The target is a TonB C-terminal domain-containing protein from Alphaproteobacteria.

Target sequence: MRKGHALVGLAVLTTAVRGAAAQTPQLPLNTLNEVSAALRACWVPPPIDQSRAGMQITVQMSFRRNGELFGHPRITFESAGASDDERLAYRVAVAKMIKRCAPLPFSNALGNALAGRPFTIRLIDHRKLREAGNVP

Starting nanobody, numbered sequentially along the chain: QVQLVESGGGLVQPGGSLRLSCAASRSVSTMITVGWYRQAPGKERESVASHFKGLPARYADSVKGRFTISRDNAKNTVYLQMNSLKPEDTAVYYCTTYDLRLNSESWGQGTQVTVSS

Predicted structure:
Amino acid sequence: MRKGHALVGLAVLTTAVRGAAAQTPQLPLNTLNEVSAALRACWVPPPIDQSRAGMQITVQMSFRRNGELFGHPRITFESAGASDDERLAYRVAVAKMIKRCAPLPFSNALGNALAGRPFTIRLIDHRKLREAGNVP
Amino acid sequence: QVQLVESGGGLVQPGGSLRLSCAASRSVSTMITVGWYRQAPGKERESVASHFKGLPARYADSVKGRFTISRDNAKNTVYLQMNSLKPEDTAVYYCTTYDLRLNSESWGQGTQVTVSS
Repeated sequence: MRKGHALVGLAVLTTAVRGAAAQTPQLPLNTLNEVSAALRACWVPPPIDQSRAGMQITVQMSFRRNGELFGHPRITFESAGASDDERLAYRVAVAKMIKRCAPLPFSNALGNALAGRPFTIRLIDHRKLREAGNVP
Repeated sequence: QVQLVESGGGLVQPGGSLRLSCAASRSVSTMITVGWYRQAPGKERESVASHFKGLPARYADSVKGRFTISRDNAKNTVYLQMNSLKPEDTAVYYCTTYDLRLNSESWGQGTQVTVSS
């Protein structure tokens, strides 16, 4: 009685060529307008069923010289008439924006000028509501 | 406002360890940032450790590798584990949080840490 095992050499070379360019090299940010644009590129409003048409939210935050968040972000404005749950959903969306974008790639000059100073950005949900259940 | 109460400070020898606790009156799971600051006599208050939920914790260079911030959501508590303590770590330590639901920043009254032989 003979047990023969054919050894089939399955050389599956999984090349871990993960997107080594998963983050496109970013040019340093040099201006406040560029900071605003970078943050808006990370902005994603809440899911539609948690949203309010035309919702506005303003956040004040500070950064370290290297573009990391410094201190607490603060919500300084929210649209009138928003419910508590709508407000929380947009505040969570702001937190996710910060998570996606921080640290920002400040140039040395911008980092020196901006470090520790308040920076303010207004974010607006321009989407149309598609569900009738979000009636005021 | 969230009420914050620090504890765990005290007198310790150089090279010793302490764990500071910061008990919150509301869930720490909704706190987007938590942090520890310290103020020594005659000096400005300085950030020691901070944690933005979902990002790595950050530390002052003077404490990096020795101090660790953490959260326990079940106990509504923020911790600062302080190892290899030095005399220059002597200060009043303050806990701070930002709660998204309340849209508010809160500070504790502080706990004294003294590192002395």

All structures and binding outcomes here are computational predictions, not measurements.

## Variant 1: I32L and S50K

Carrying I32L and S50K, the binder forms a stronger predicted interaction than the starting design. In CDR1, Ile32 packs against the target's helical Ala95; leucine, branching farther out, also reaches Pro73. In CDR2, Ser50 grazes target Arg64, while lysine finds no steady partner. The added nonpolar contact may explain the gain, and both replacements are carried forward.

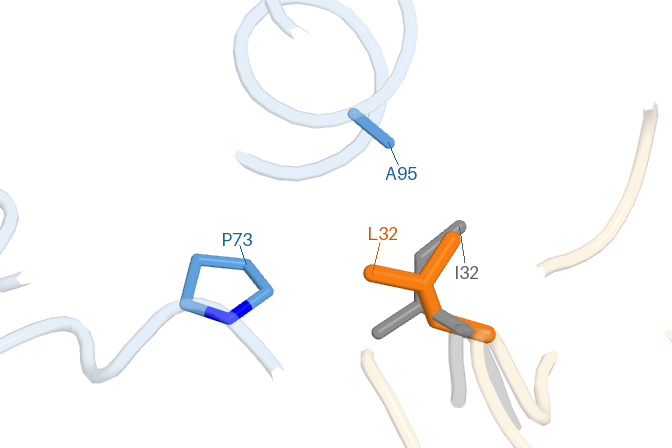
I32L beside target Pro73 and Ala95, with the old side chain gray, the new one orange and target residues blue. These views use one predicted model apiece and draw its polar contacts as dashes; the discussion ignores those that don't recur across predictions.

## Variant 2: Y98L and L102D

For the Y98L/L102D variant, binding probably deteriorates sharply, and no reliable pose emerges. In the best design so far, CDR3's Tyr98 lies against target His72 and hydrogen-bonds to the Pro73 backbone, while Leu102 only brushes target Arg91. Losing the tyrosine's ring and hydroxyl seems the likelier cause.

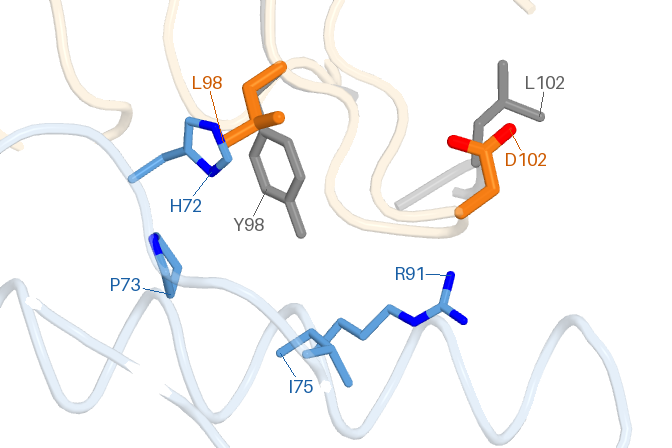
Y98L and L102D, laid onto the earlier pose, with target His72, Pro73, Ile75 and Arg91.

## Variant 3: G54H and L102V

Owing to G54H and L102V, the modelled complex weakens. In CDR2, His54 packs against target Lys99, which glycine hardly reaches. Val102, like leucine, only skims target Arg91, and binder Thr30 gains contact with target Leu88. These added contacts leave the decline unexplained.

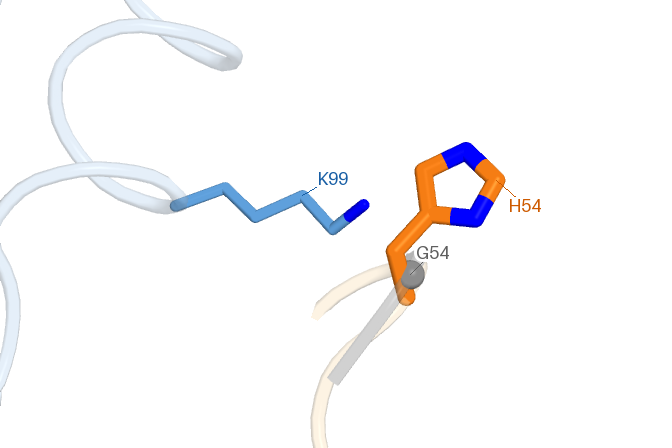
G54H beside target Lys99.

## Variant 4: L32I and S104R

Together, L32I and S104R are predicted to hurt binding. Back at position 32, isoleucine keeps target Ala95 but loses Pro73, although binder Phe52 now touches both. Neither serine nor arginine at CDR3 position 104 has a steady partner. This fits a preference for Leu32, though the added positive charge could also matter.

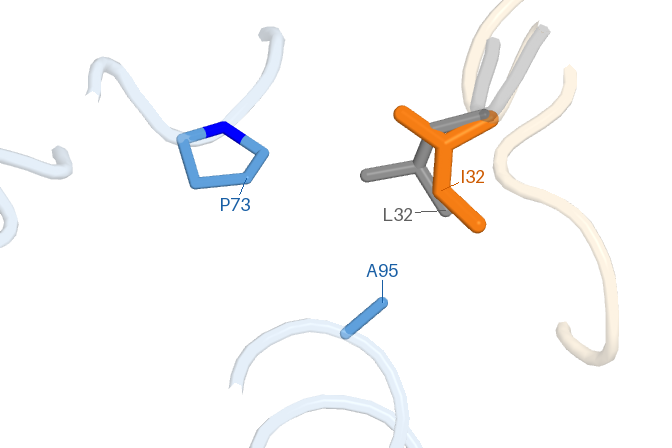
L32I beside target Pro73 and Ala95.

## Variant 5: Y98F and R101G

Predicted binding by the Y98F/R101G variant trails far behind the best design so far, with no dependable pose. Phenylalanine lacks the hydroxyl available for bonding to the target's Pro73 backbone. Glycine removes a CDR3 arginine that forms a salt bridge with target Asp85 and packs against Leu88. It may also loosen the backbone that hydrogen-bonds to target Arg91.

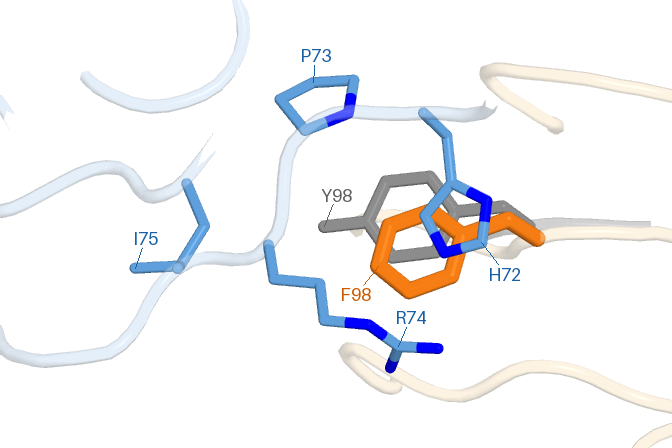
Y98F with target His72, Pro73, Arg74 and Ile75.

## Variant 6: R58Q and N103Q

Carrying R58Q and N103Q, the binder forms a much weaker predicted interaction. CDR2's Arg58 pairs with target Glu68, despite lying near the like-charged Arg64; glutamine merely grazes Lys99. In CDR3, Gln103 keeps asparagine's packing and hydrogen bond at target Ile75 but trades Arg91 for Arg74. The pose shifts, and contacts with target Leu69, His72 and Pro73 are lost, suggesting a poorer overall fit.

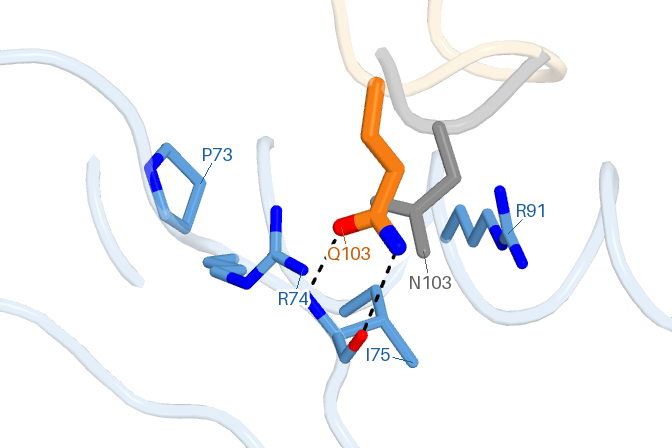
N103Q with target Pro73, Arg74, Ile75 and Arg91.

## Variant 7: Y98K and N103T

For the Y98K/N103T variant, binding probably falls steeply, leaving no convincing pose. Lysine replaces the ring resting on target His72 with a flexible, charged chain. Threonine may be too short to reproduce Asn103's hydrogen bond to the backbone of the target strand at Ile75. Either could be responsible.

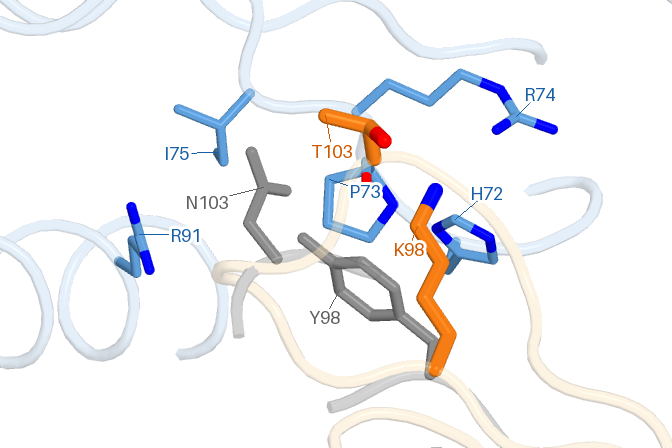
Y98K and N103T, laid onto the earlier pose, with target His72, Pro73, Arg74, Ile75 and Arg91.

## Variant 8: K50S and K53L

With K50S and K53L, the modelled complex strengthens. Neither CDR2 lysine has a steady partner, whereas Ser50 lightly touches target Arg64 and Leu53 target Lys99. Binder Phe52 gains packing on Ala95 and Lys99, and binder Thr33 exchanges packing for a hydrogen bond at His72, though Leu32 loses target Pro73. Shedding two positive charges near basic target residues plausibly helps. Both replacements are kept.

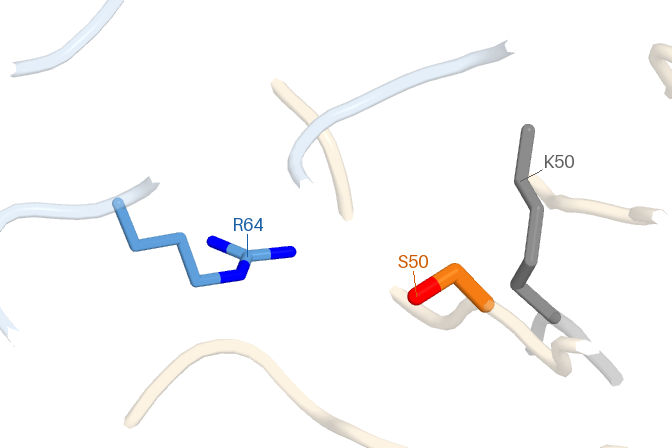
K50S beside target Arg64.

## Variant 9: R58P and R101E

R58P and R101E are expected to hurt binding severely, and the binder finds no trustworthy pose. Proline cannot make Arg58's salt bridge to target Glu68 and may distort the backbone. Glutamate reverses the charge at 101 and shortens the chain that lies against target Leu88.

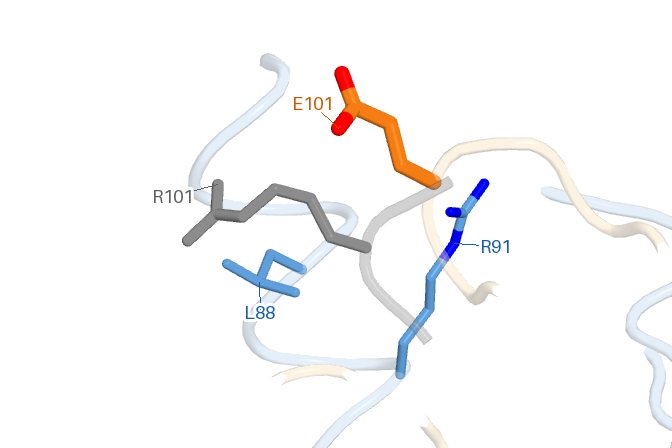
R101E with target Leu88 and Arg91.

## Variant 10: R58K and N103Y

Predicted binding by the R58K/N103Y variant falls far short of the best design so far, again without a reliable pose. Lysine preserves the charge that pairs with target Glu68. Tyrosine substitutes a bulky ring for the small amide bonded to the target's Ile75 backbone. Crowding there is plausible, but the two effects cannot be separated.

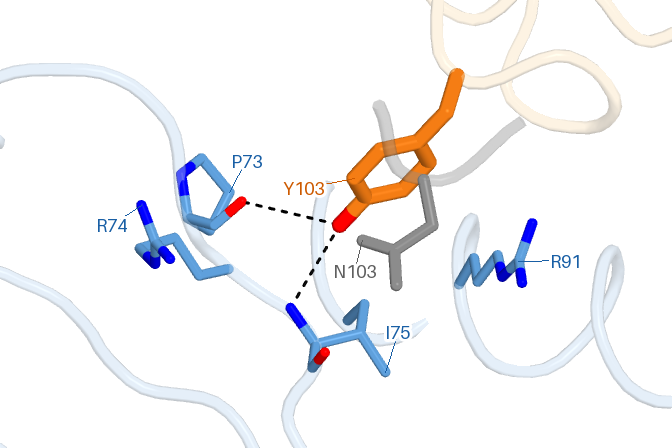
N103Y with target Pro73, Arg74, Ile75 and Arg91.

## Variant 11: L53R and Y98F

Carrying L53R and Y98F, the binder forms a weaker predicted interaction. Arg53, like leucine, scarcely touches target Lys99, but brings a like charge near it. Phe98 keeps target His72 and loses Pro73, while binder Thr33 and Thr96 both lose hydrogen bonds to His72. A pose survives, suggesting that Y98F alone does not account for variant 5.

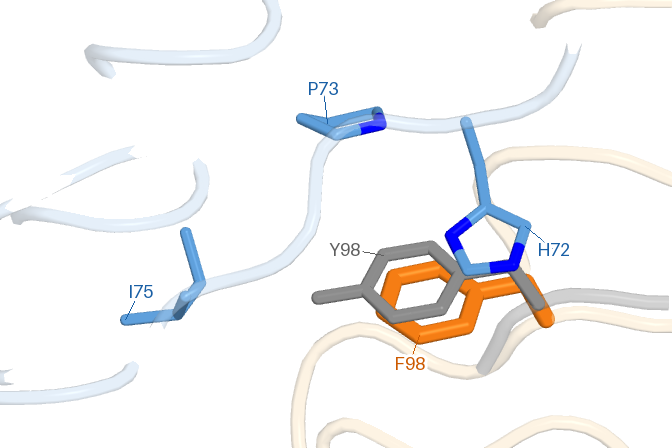
Y98F with target His72, Pro73 and Ile75.

## Variant 12: L100G and R101G

For the L100G/R101G variant, binding probably deteriorates greatly, and no credible pose remains. These CDR3 residues grip the target helix: Leu100 packs on Arg91 and Val92, Arg101 on Leu88, and both backbones hydrogen-bond to Arg91. Two glycines remove the packing and likely make the loop too flexible to hold those bonds.

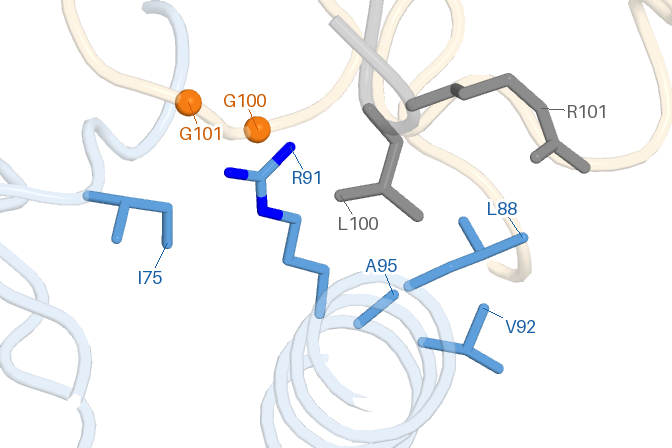
L100G and R101G with target Ile75, Leu88, Arg91, Val92 and Ala95.

## Variant 13: R58N and S104E

Owing to R58N and S104E, the modelled complex strengthens. Asn58 gives up the salt bridge to target Glu68 but still packs there, and hydrogen-bonds to Arg64 and the Leu69 backbone. Binder Ser47 gains a bond to Arg64, while Ser50 gains Phe70 packing and a bond to the Gly71 backbone. The short amide seems to let this target loop settle closer. Glu104, like serine, has no steady partner, though its charge may suit the basic surface. Both replacements are carried forward.

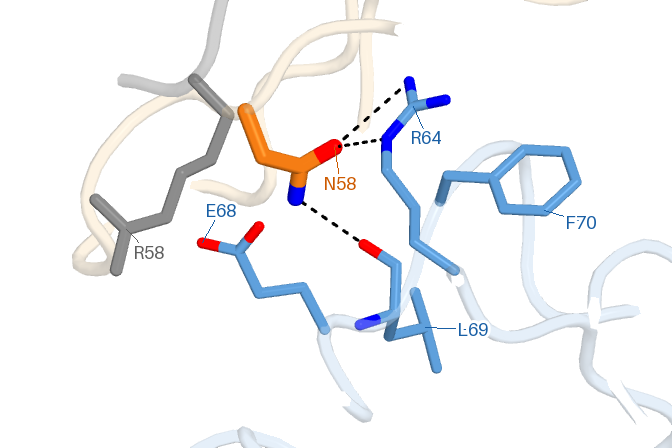
R58N with target Arg64, Glu68, Leu69 and Phe70.

## Variant 14: S50R and Y59G

S50R and Y59G are predicted to hurt binding badly. Arg50 keeps serine's bond to the target's Gly71 backbone but loses Phe70, and binder Ser47 loses both Arg64 and Phe70. Gly59 drops tyrosine's faint contact with target Arg64. A long cation may fit poorly against the newly engaged loop, or glycine may destabilize the binder's strand.

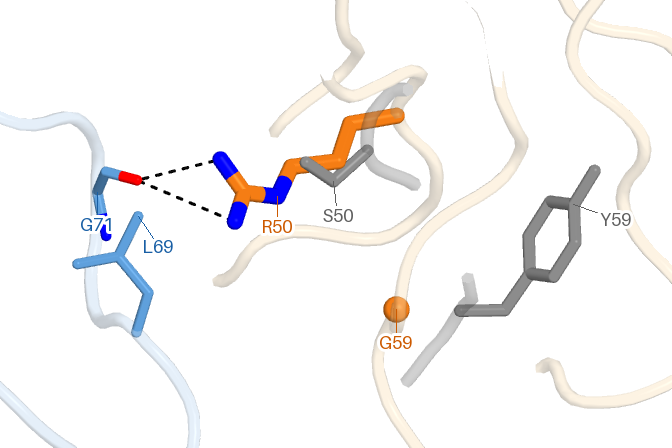
S50R and Y59G with target Leu69 and Gly71, the old binder laid onto the new pose.

## Variant 15: T33R and R101M

Predicted binding by the T33R/R101M variant lags far behind the best design so far, with no settled pose. CDR1's small Thr33 hydrogen-bonds to target His72, where arginine may be too large. Methionine could in principle mimic Arg101's packing on target Leu88, but lacks its charge.

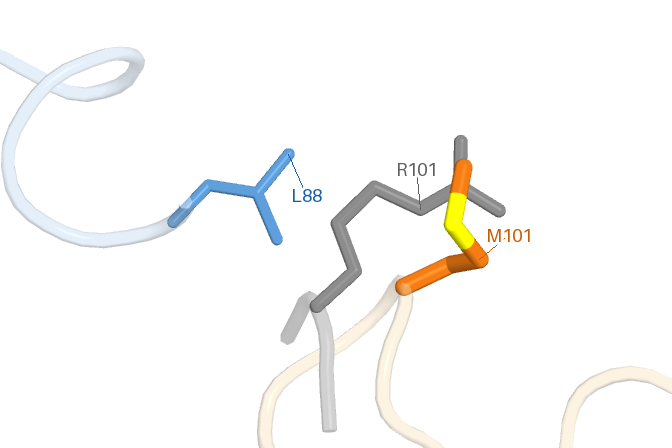
R101M, laid onto the earlier pose, beside target Leu88.

## Variant 16: T33R and R101S

Carrying T33R and R101S, the binder forms a far weaker predicted interaction, also without a dependable pose. Arginine again replaces the threonine bonded to target His72, and serine is probably too short to reach target Leu88. Since both T33R variants also lose Arg101, neither position can be blamed alone.

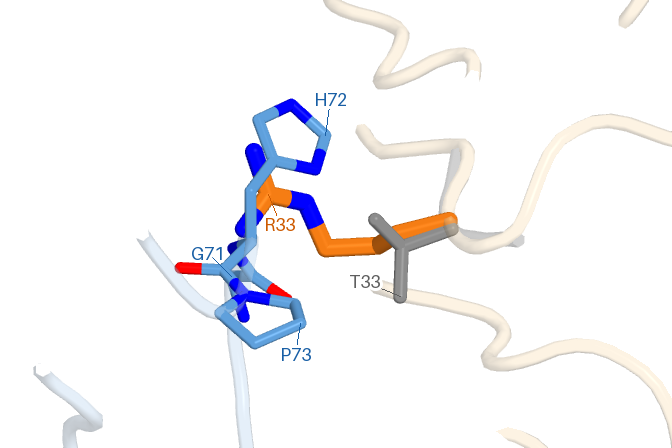
T33R, laid onto the earlier pose, with target Gly71, His72 and Pro73.

## What the predictions favor

Variant 13 is the best overall. It carries I32L, K53L, R58N and S104E, with a confidently modelled interface and far better predicted binding than the start.

Final sequence: QVQLVESGGGLVQPGGSLRLSCAASRSVSTMLTVGWYRQAPGKERESVASHFLGLPANYADSVKGRFTISRDNAKNTVYLQMNSLKPEDTAVYYCTTYDLRLNEESWGQGTQVTVSS

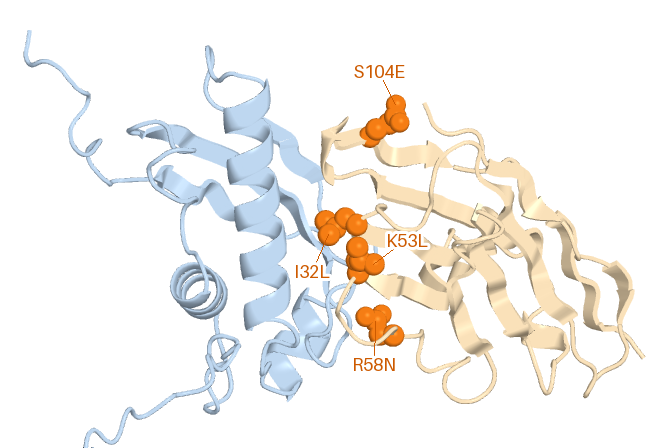
The final complex, with the target pale blue, the binder pale orange and side chains differing from the start as orange spheres.

Along the target loop from Arg64 to Gly71, the predictions favor small polar binder residues: Ser47, Ser50 and Asn58, with Asp61 pairing with target Arg65. Target His72 takes hydrogen bonds from binder Thr33 and Thr96 and an aromatic ring from Tyr98. On the adjoining target strand, Ile75 suits the binder's compact Asn103, and Arg74 its acidic Glu105.

The target helix favors nonpolar packing from binder Leu32, Phe52, Leu55 and Leu100, alongside Arg101, whose long chain covers target Leu88 while its backbone bonds to Arg91.

Because replacements come in pairs, individual preferences remain inferences. On balance, the predictions argue against positive charge at binder positions 50, 53 and 104, bulk at 33, and replacing Tyr98, Arg101 or Asn103.